# Mutations in a nanobody against a putative Se/S carrier protein

The starting design is a nanobody (VHH) that sits across helix, strand and loop residues of its target, a putative Se/S carrier protein-like domain-containing protein from Bacillota. All structures and effects here come from a structural model and, though plausible, have not been measured.

Target: MKYTVVFHTQSGAIKFDSKMQKMKIPCLLQPVPRKLSSSCGICVRLTYAEDVKALMEPEIERIYRDVSSNEYELMYENE

Starting design: EVQLLESGGGEVQPGGSLRLSCAASGFTFSEAIMSWYRQAPGKQREWVSTIVIIGYTSYAESVKGRFTISRDNAKNTLYLQMSSLRAEDTAVYYCATNDGKDYGGGDDGVAYWGQGTLVTVKP

This is the structural model for those sequences.
Amino acid sequence: MKYTVVFHTQSGAIKFDSKMQKMKIPCLLQPVPRKLSSSCGICVRLTYAEDVKALMEPEIERIYRDVSSNEYELMYENE
Amino acid sequence: EVQLLESGGGEVQPGGSLRLSCAASGFTFSEAIMSWYRQAPGKQREWVSTIVIIGYTSYAESVKGRFTISRDNAKNTLYLQMSSLRAEDTAVYYCATNDGKDYGGGDDGVAYWGQGTLVTVKP
Repeated sequence: MKYTVVFHTQSGAIKFDSKMQKMKIPCLLQPVPRKLSSSCGICVRLTYAEDVKALMEPEIERIYRDVSSNEYELMYENE
Repeated sequence: EVQLLESGGGEVQPGGSLRLSCAASGFTFSEAIMSWYRQAPGKQREWVSTIVIIGYTSYAESVKGRFTISRDNAKNTLYLQMSSLRAEDTAVYYCATNDGKDYGGGDDGVAYWGQGTLVTVKP
């Protein structure tokens, strides 16, 4: 499945992007899509076959599932 | 007022190189996420590359290894070094930012665009 992960800080996004690359999980750091909000303006888009909850970290603000072109379902949110 | 002024476009042969510049003003450049986008004739604008405040970079798969994004915060200037150019790289290239103020919430993550600079890779 494809997911869009938004972060509290840019450093959190960078650390996550680097971790996904080391784990060989297909991912791409880019500006947050128009329909979503975030605290820092960048996101990591990834393709992941397992339960994405396993990737949660304190620096993640929210994880969305990519439903279709420009449609997103909120999956998880940190406080 | 935010202004983004691209330059450095032109015609090149396949396999050639070109360096684009974007002069930025009207916002705190060193705190902004800066991006390049491009739009080929008859196609949707597509993301090319992003550089964040500490210099971390990301690239679209189609340009990885051929394009290098960089920034000079002292000059408020964003760059795109393009090499190994191909016909499919022909497009208008846009400098873009969200100026660090308003992220998402129904808006594009990119709030401001330049006028663009044309890159033509000859057949």

Numbering is sequential along each chain, not by an antibody scheme. In the binder's CDR2, Val52 and Ile54 rest on target Ile14, with Val52 also reaching Ile42. Binder Ile53, Tyr56 and Ser58 add packing and hydrogen bonds. Around them, CDR1 Ile33 meets target Gln10, Gly41 and Ile42, and framework Trp47 covers target Leu28, Gln30 and Pro31. In CDR3, Tyr103 lies on the target's Ser39–Gly41 loop and Asp108 against target Arg34.

## p.Gly104Ala/p.Gly106Ile

The p.Gly104Ala/p.Gly106Ile pair is predicted to be neutral. In CDR3, Gly104 grazes target Arg34, Leu36 and Ser37, and alanine only Ser37. Binder residue 106 brushes target Arg34 either way, so the added hydrophobic surface finds little to cover. The starting design remains the current lead.

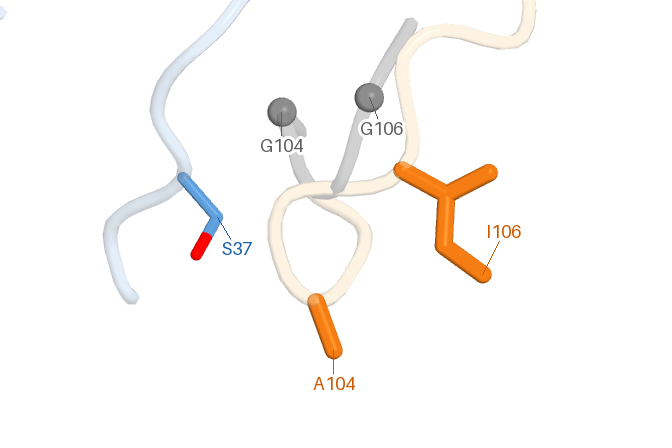
Binder p.Gly104Ala/p.Gly106Ile near target Ser37, with old side chains gray, new ones orange and target residues blue. Dashes in these pictures mark polar contacts in a single prediction; the text follows the consensus of the predictions, so the two can differ.

## p.Ile53Ser/p.Gly104Trp

With p.Ile53Ser/p.Gly104Trp, predicted binding is about unchanged. Binder Ile53 packs against target Gln10 and bonds to it through its backbone, while serine offers only a hydrogen bond. Trp104 finds no steady partner, but binder Asn98 gains a bond to the target's Gly41 backbone, perhaps offsetting the lost packing.

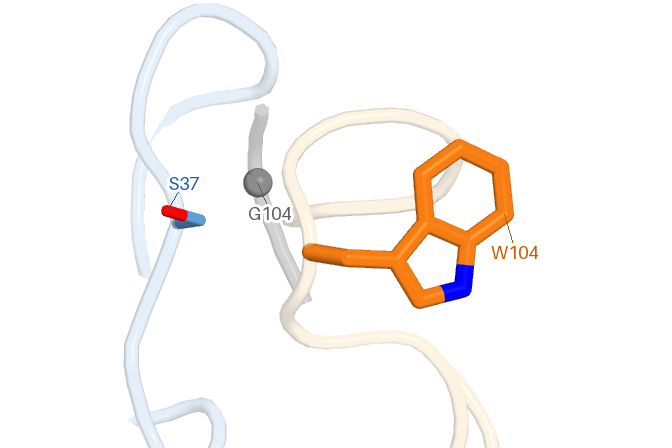
Binder p.Gly104Trp with target Ser37.

## p.Thr50Trp/p.Val52Ile

The p.Thr50Trp/p.Val52Ile design is a far poorer predicted binder. In the current lead's CDR2, Thr50 skims target Pro31 and Val52 meets target Ile14 and Ile42. The mutant cannot be placed reliably. Tryptophan adds much more bulk and may crowd the target strand, but this design does not separate the two mutations.

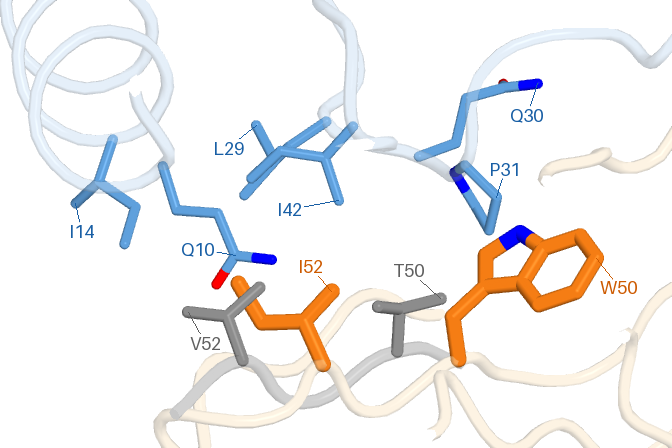
Binder p.Thr50Trp/p.Val52Ile with target Gln10, Ile14, Leu29–Pro31 and Ile42.

## p.Thr50Leu/p.Ile54Leu

The prediction for p.Thr50Leu/p.Ile54Leu is neutral. Binder Leu50 now packs along target Leu29, Gln30 and Pro31, but Leu54 lets go of target Ile14. Binder Ile33 and Ile53 lose packing with target Gly41 and Gln10 respectively, and Tyr56 loses its bond to target Ser18. Gains and losses appear to cancel.

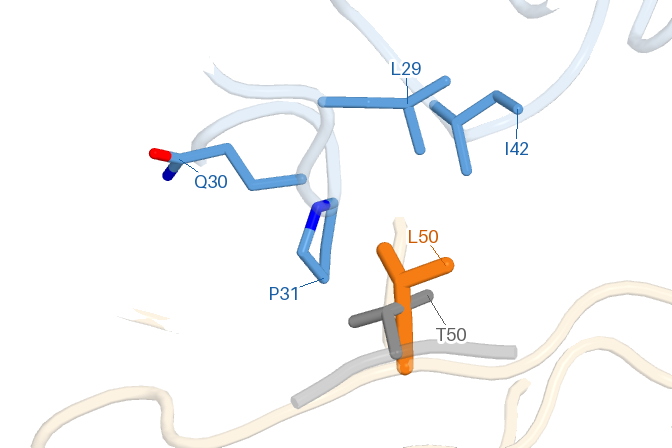
Binder p.Thr50Leu with target Leu29–Pro31 and Ile42.

## p.Ser58Phe/p.Gly106Tyr

Together, p.Ser58Phe/p.Gly106Tyr are predicted to be strongly deleterious. Binder Ser58 sits against target Leu29 and hydrogen-bonds to its backbone, whereas Gly106 is peripheral. The mutant has no dependable pose. Phenylalanine's side chain cannot make that bond and may be too large for the space.

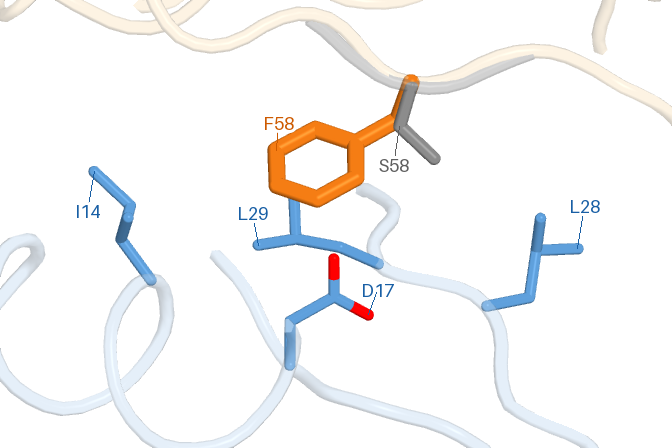
Binder p.Ser58Phe, overlaid on the earlier pose, with target Ile14, Asp17, Leu28 and Leu29.

## p.Tyr103Thr/p.Asp107Tyr

The p.Tyr103Thr/p.Asp107Tyr design is neither a better nor a poorer predicted binder. Binder Thr103 gives up the packing on target Ser39, Cys40 and Gly41. Tyr107, replacing an aspartate that grazes target Arg34, takes over that patch and forms a backbone-to-backbone bond with target Ser38. One CDR3 ring seems to stand in for another.

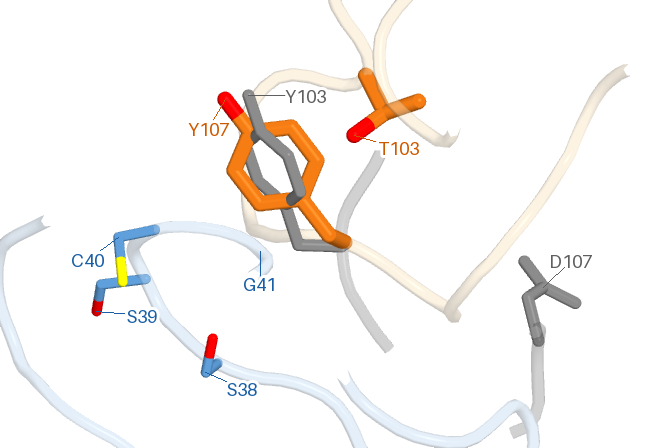
Binder p.Tyr103Thr/p.Asp107Tyr with target Ser38–Gly41.

## p.Ser58Asn/p.Asn98Leu

Introducing p.Ser58Asn/p.Asn98Leu gives a much poorer predicted binder, whose placement is uncertain. Asparagine is polar but longer than serine, so it may be unable to reproduce the bond to the target's Leu29 backbone. CDR3 Asn98 only skims target Gly41, though its replacement could also disturb the binder's loop.

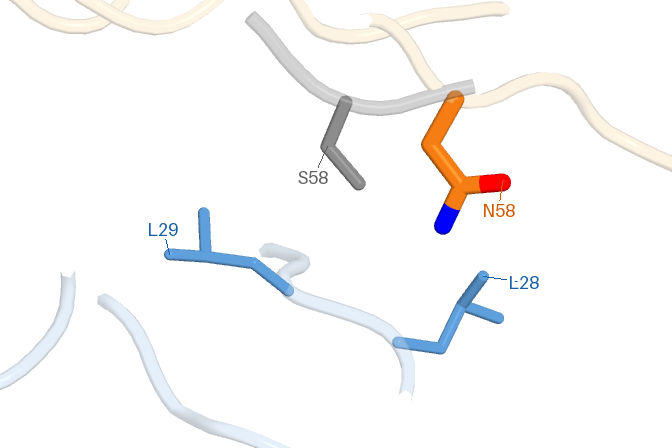
Binder p.Ser58Asn with target Leu28 and Leu29.

## p.Tyr56Phe/p.Gly109Leu

The p.Tyr56Phe/p.Gly109Leu pair is predicted to be deleterious. Binder Tyr56 lies against target Ile14, Asp17 and Leu29 and hydrogen-bonds to Asp17 and Ser18, while CDR3 Gly109 brushes target Val32–Arg34. Phenylalanine keeps the ring but lacks the hydroxyl, so lost hydrogen bonds are a plausible cause, though there is no reliable mutant pose to check.

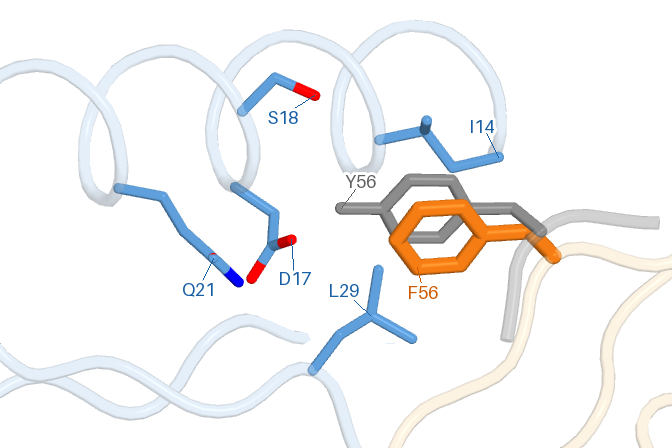
Binder p.Tyr56Phe with target Ile14, Asp17, Ser18, Gln21 and Leu29.

## p.Gly106Ser/p.Asp107Glu

For p.Gly106Ser/p.Asp107Glu, the predicted effect is neutral. Both CDR3 positions make only glancing contact with target Arg34 before and after. Glutamate could pair with arginine, but its extra reach yields no steady salt bridge.

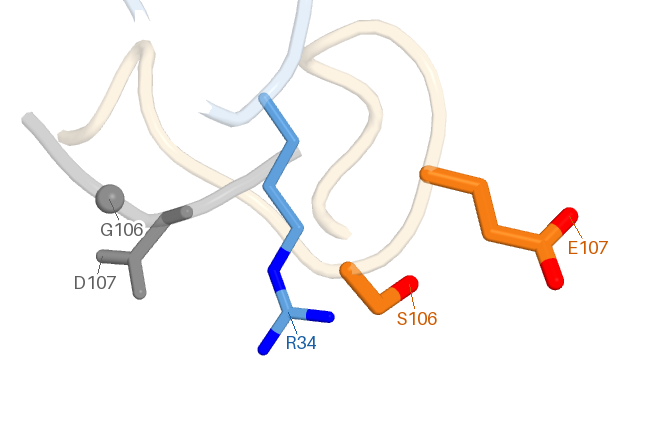
Binder p.Gly106Ser/p.Asp107Glu with target Arg34.

## p.Ile53Ser/p.Tyr103Thr

Combining p.Ile53Ser/p.Tyr103Thr is also predicted to be neutral. Binder Ser53 scarcely reaches target Gln10, Thr103 leaves the target loop, and Val52 loses target Ile14. The contacts do not explain why these losses cost so little, but binder Tyr103 appears dispensable even without a replacement ring.

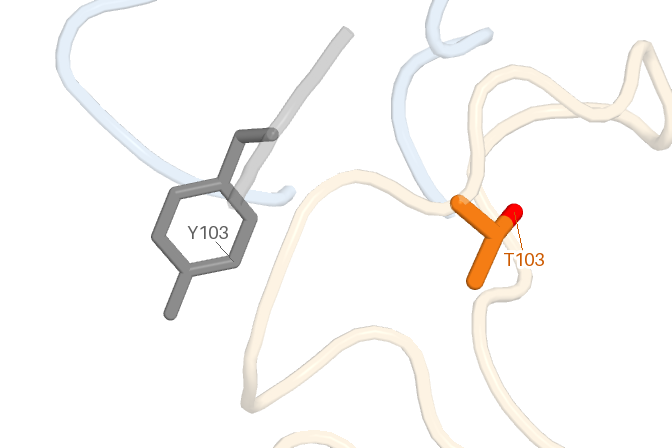
Binder p.Tyr103Thr, with no target residue near enough to draw.

## p.Ser58Ile/p.Tyr103Leu

The p.Ser58Ile/p.Tyr103Leu design is a far poorer predicted binder and has no trustworthy pose. Isoleucine puts a branched, nonpolar group where serine bonds to the target's Leu29 backbone. Binder position 103 tolerates losing its ring in other designs, so suspicion falls on position 58, where each replacement accompanies a large loss.

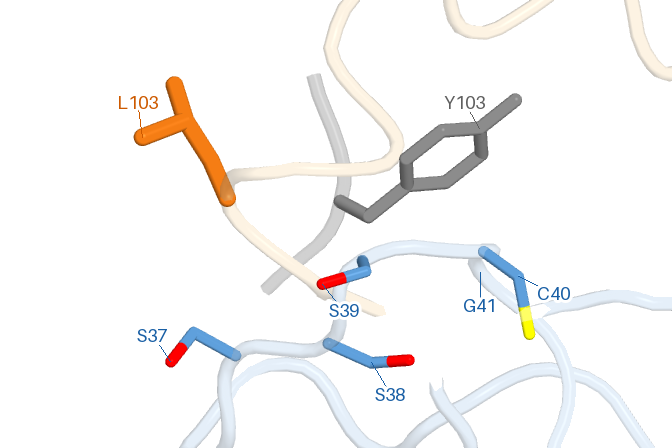
Binder p.Tyr103Leu with target Ser37–Gly41.

## p.Val52Phe/p.Gly109Tyr

A strongly deleterious effect is predicted for p.Val52Phe/p.Gly109Tyr, and the complex cannot be modelled with confidence. Binder Phe52 may overfill valine's place beside target Ile14 and Ile42, or Tyr109 may crowd target Val32–Arg34, which glycine only grazes.

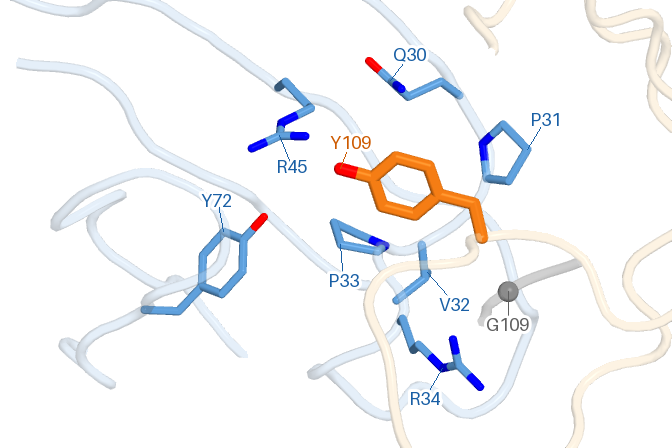
Binder p.Gly109Tyr, overlaid on the earlier pose, with target Gln30–Arg34, Arg45 and Tyr72.

## p.Val52Ile/p.Gly109Leu

The p.Val52Ile/p.Gly109Leu design is a far better predicted binder and replaces the starting design as the current lead. One carbon larger than valine, binder Ile52 keeps target Ile14 and Ile42 and adds Gln10 and Leu29, apparently filling a largely hydrophobic gap. Leu109 settles against target Arg34. Elsewhere, binder Ile53 gains target Ser11 and Ile14, Asp102 bonds to the target's Ser38 backbone, and Tyr103 loses target Cys40 and Gly41.

Neither mutation can take sole credit. Each also appears in a poorer design, which suggests that their partners there, p.Thr50Trp and p.Tyr56Phe, do the harm.

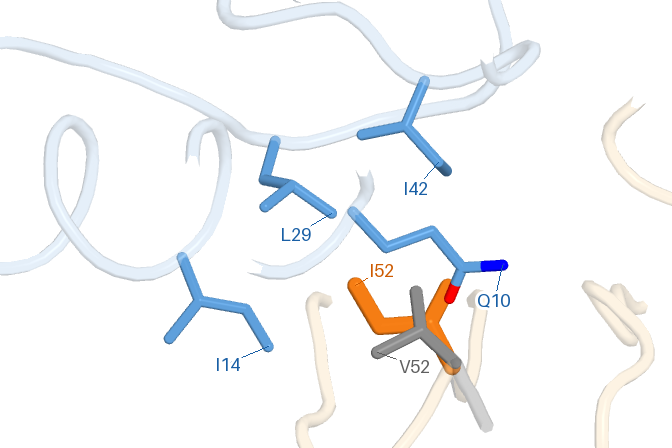
Binder p.Val52Ile with target Gln10, Ile14, Leu29 and Ile42.

## p.Gly55Asn/p.Asp107Glu

Adding p.Gly55Asn/p.Asp107Glu is predicted to be beneficial, and both mutations are carried forward. CDR2 position 55 has no steady target contact in either form, and binder Glu107 gains only a light touch on target Arg34. The contacts do not account for the gain.

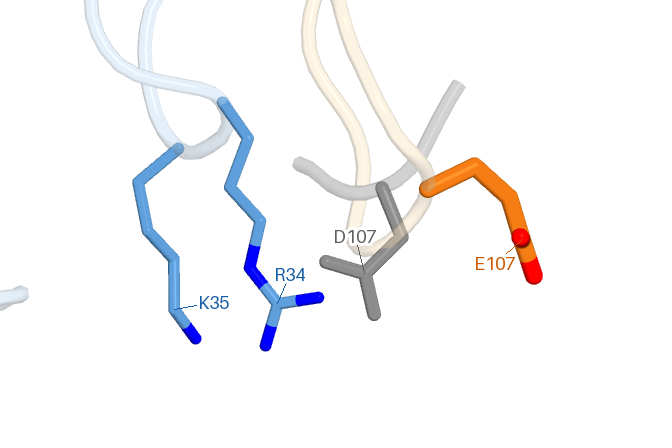
Binder p.Asp107Glu with target Arg34 and Lys35.

## p.Gly100Lys/p.Asp108Ile

With p.Gly100Lys/p.Asp108Ile, the design is a better predicted binder and becomes the current lead. CDR3 Gly100 skims target Ser38–Gly41, and lysine only Ser39. Binder Ile108 loses aspartate's faint contact with target Arg34. No new contact explains the result, though a change in the loop's preferred shape is possible.

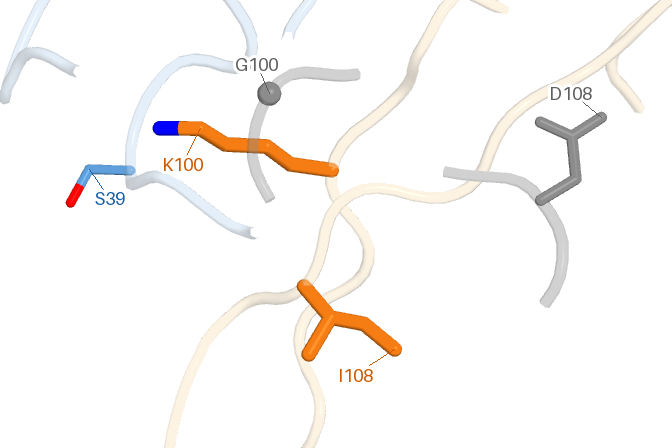
Binder p.Gly100Lys/p.Asp108Ile with target Ser39.

## p.Ile33Leu/p.Tyr56Thr

The p.Ile33Leu/p.Tyr56Thr pair is predicted to be strongly deleterious and is not kept. Binder Leu33 meets target Gly41 and Ile42 just as isoleucine does. Thr56 retains only target Ile14, losing the packing with Asp17 and Leu29 and the bonds to Asp17 and Ser18. The likely cause is that threonine is too short to deliver its hydroxyl to the helix.

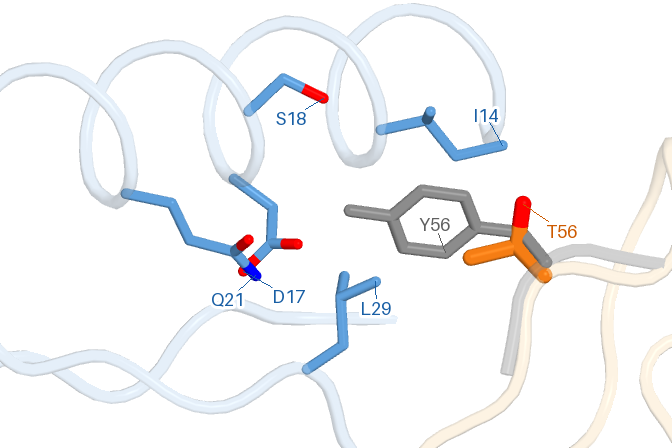
Binder p.Tyr56Thr with target Ile14, Asp17, Ser18, Gln21 and Leu29.

## The final design and what the target favors

The best design carries p.Val52Ile/p.Gly55Asn/p.Gly100Lys/p.Asp107Glu/p.Asp108Ile/p.Gly109Leu. It is a far better predicted binder than the start, with a confidently modelled interface.

Final design: EVQLLESGGGEVQPGGSLRLSCAASGFTFSEAIMSWYRQAPGKQREWVSTIIIINYTSYAESVKGRFTISRDNAKNTLYLQMSSLRAEDTAVYYCATNDKKDYGGGEILVAYWGQGTLVTVKP

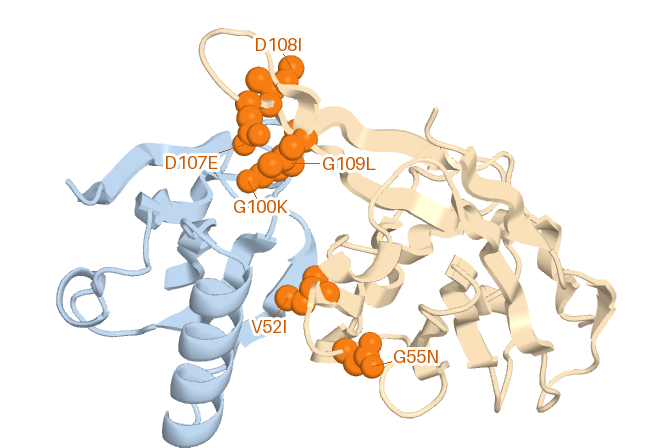
The final complex, with the target pale blue, the binder pale orange and side chains that differ from the start as orange spheres.

The predictions favor an interface carried by CDR2. They suggest a medium-sized aliphatic residue at binder position 52, where isoleucine fits among target Gln10, Ile14, Leu29 and Ile42. They also favor tyrosine at 56, offering both ring and hydroxyl to the target helix, and a small serine at 58 to bond with the target's Leu29 backbone. Binder Ile33, Trp47, Ile53 and Ile54 supply the surrounding packing, and the backbones of Glu31 and Ile53 bond to target Gln10.

CDR3 tolerates varied side chains and has no firm contact in the final model, although its mutations feature in every predicted gain. Bearing in mind that all mutations come in pairs, the predictions argue against large aromatics at binder positions 50 and 52, shortening Tyr56 or removing its hydroxyl, and putting anything bulkier in place of Ser58.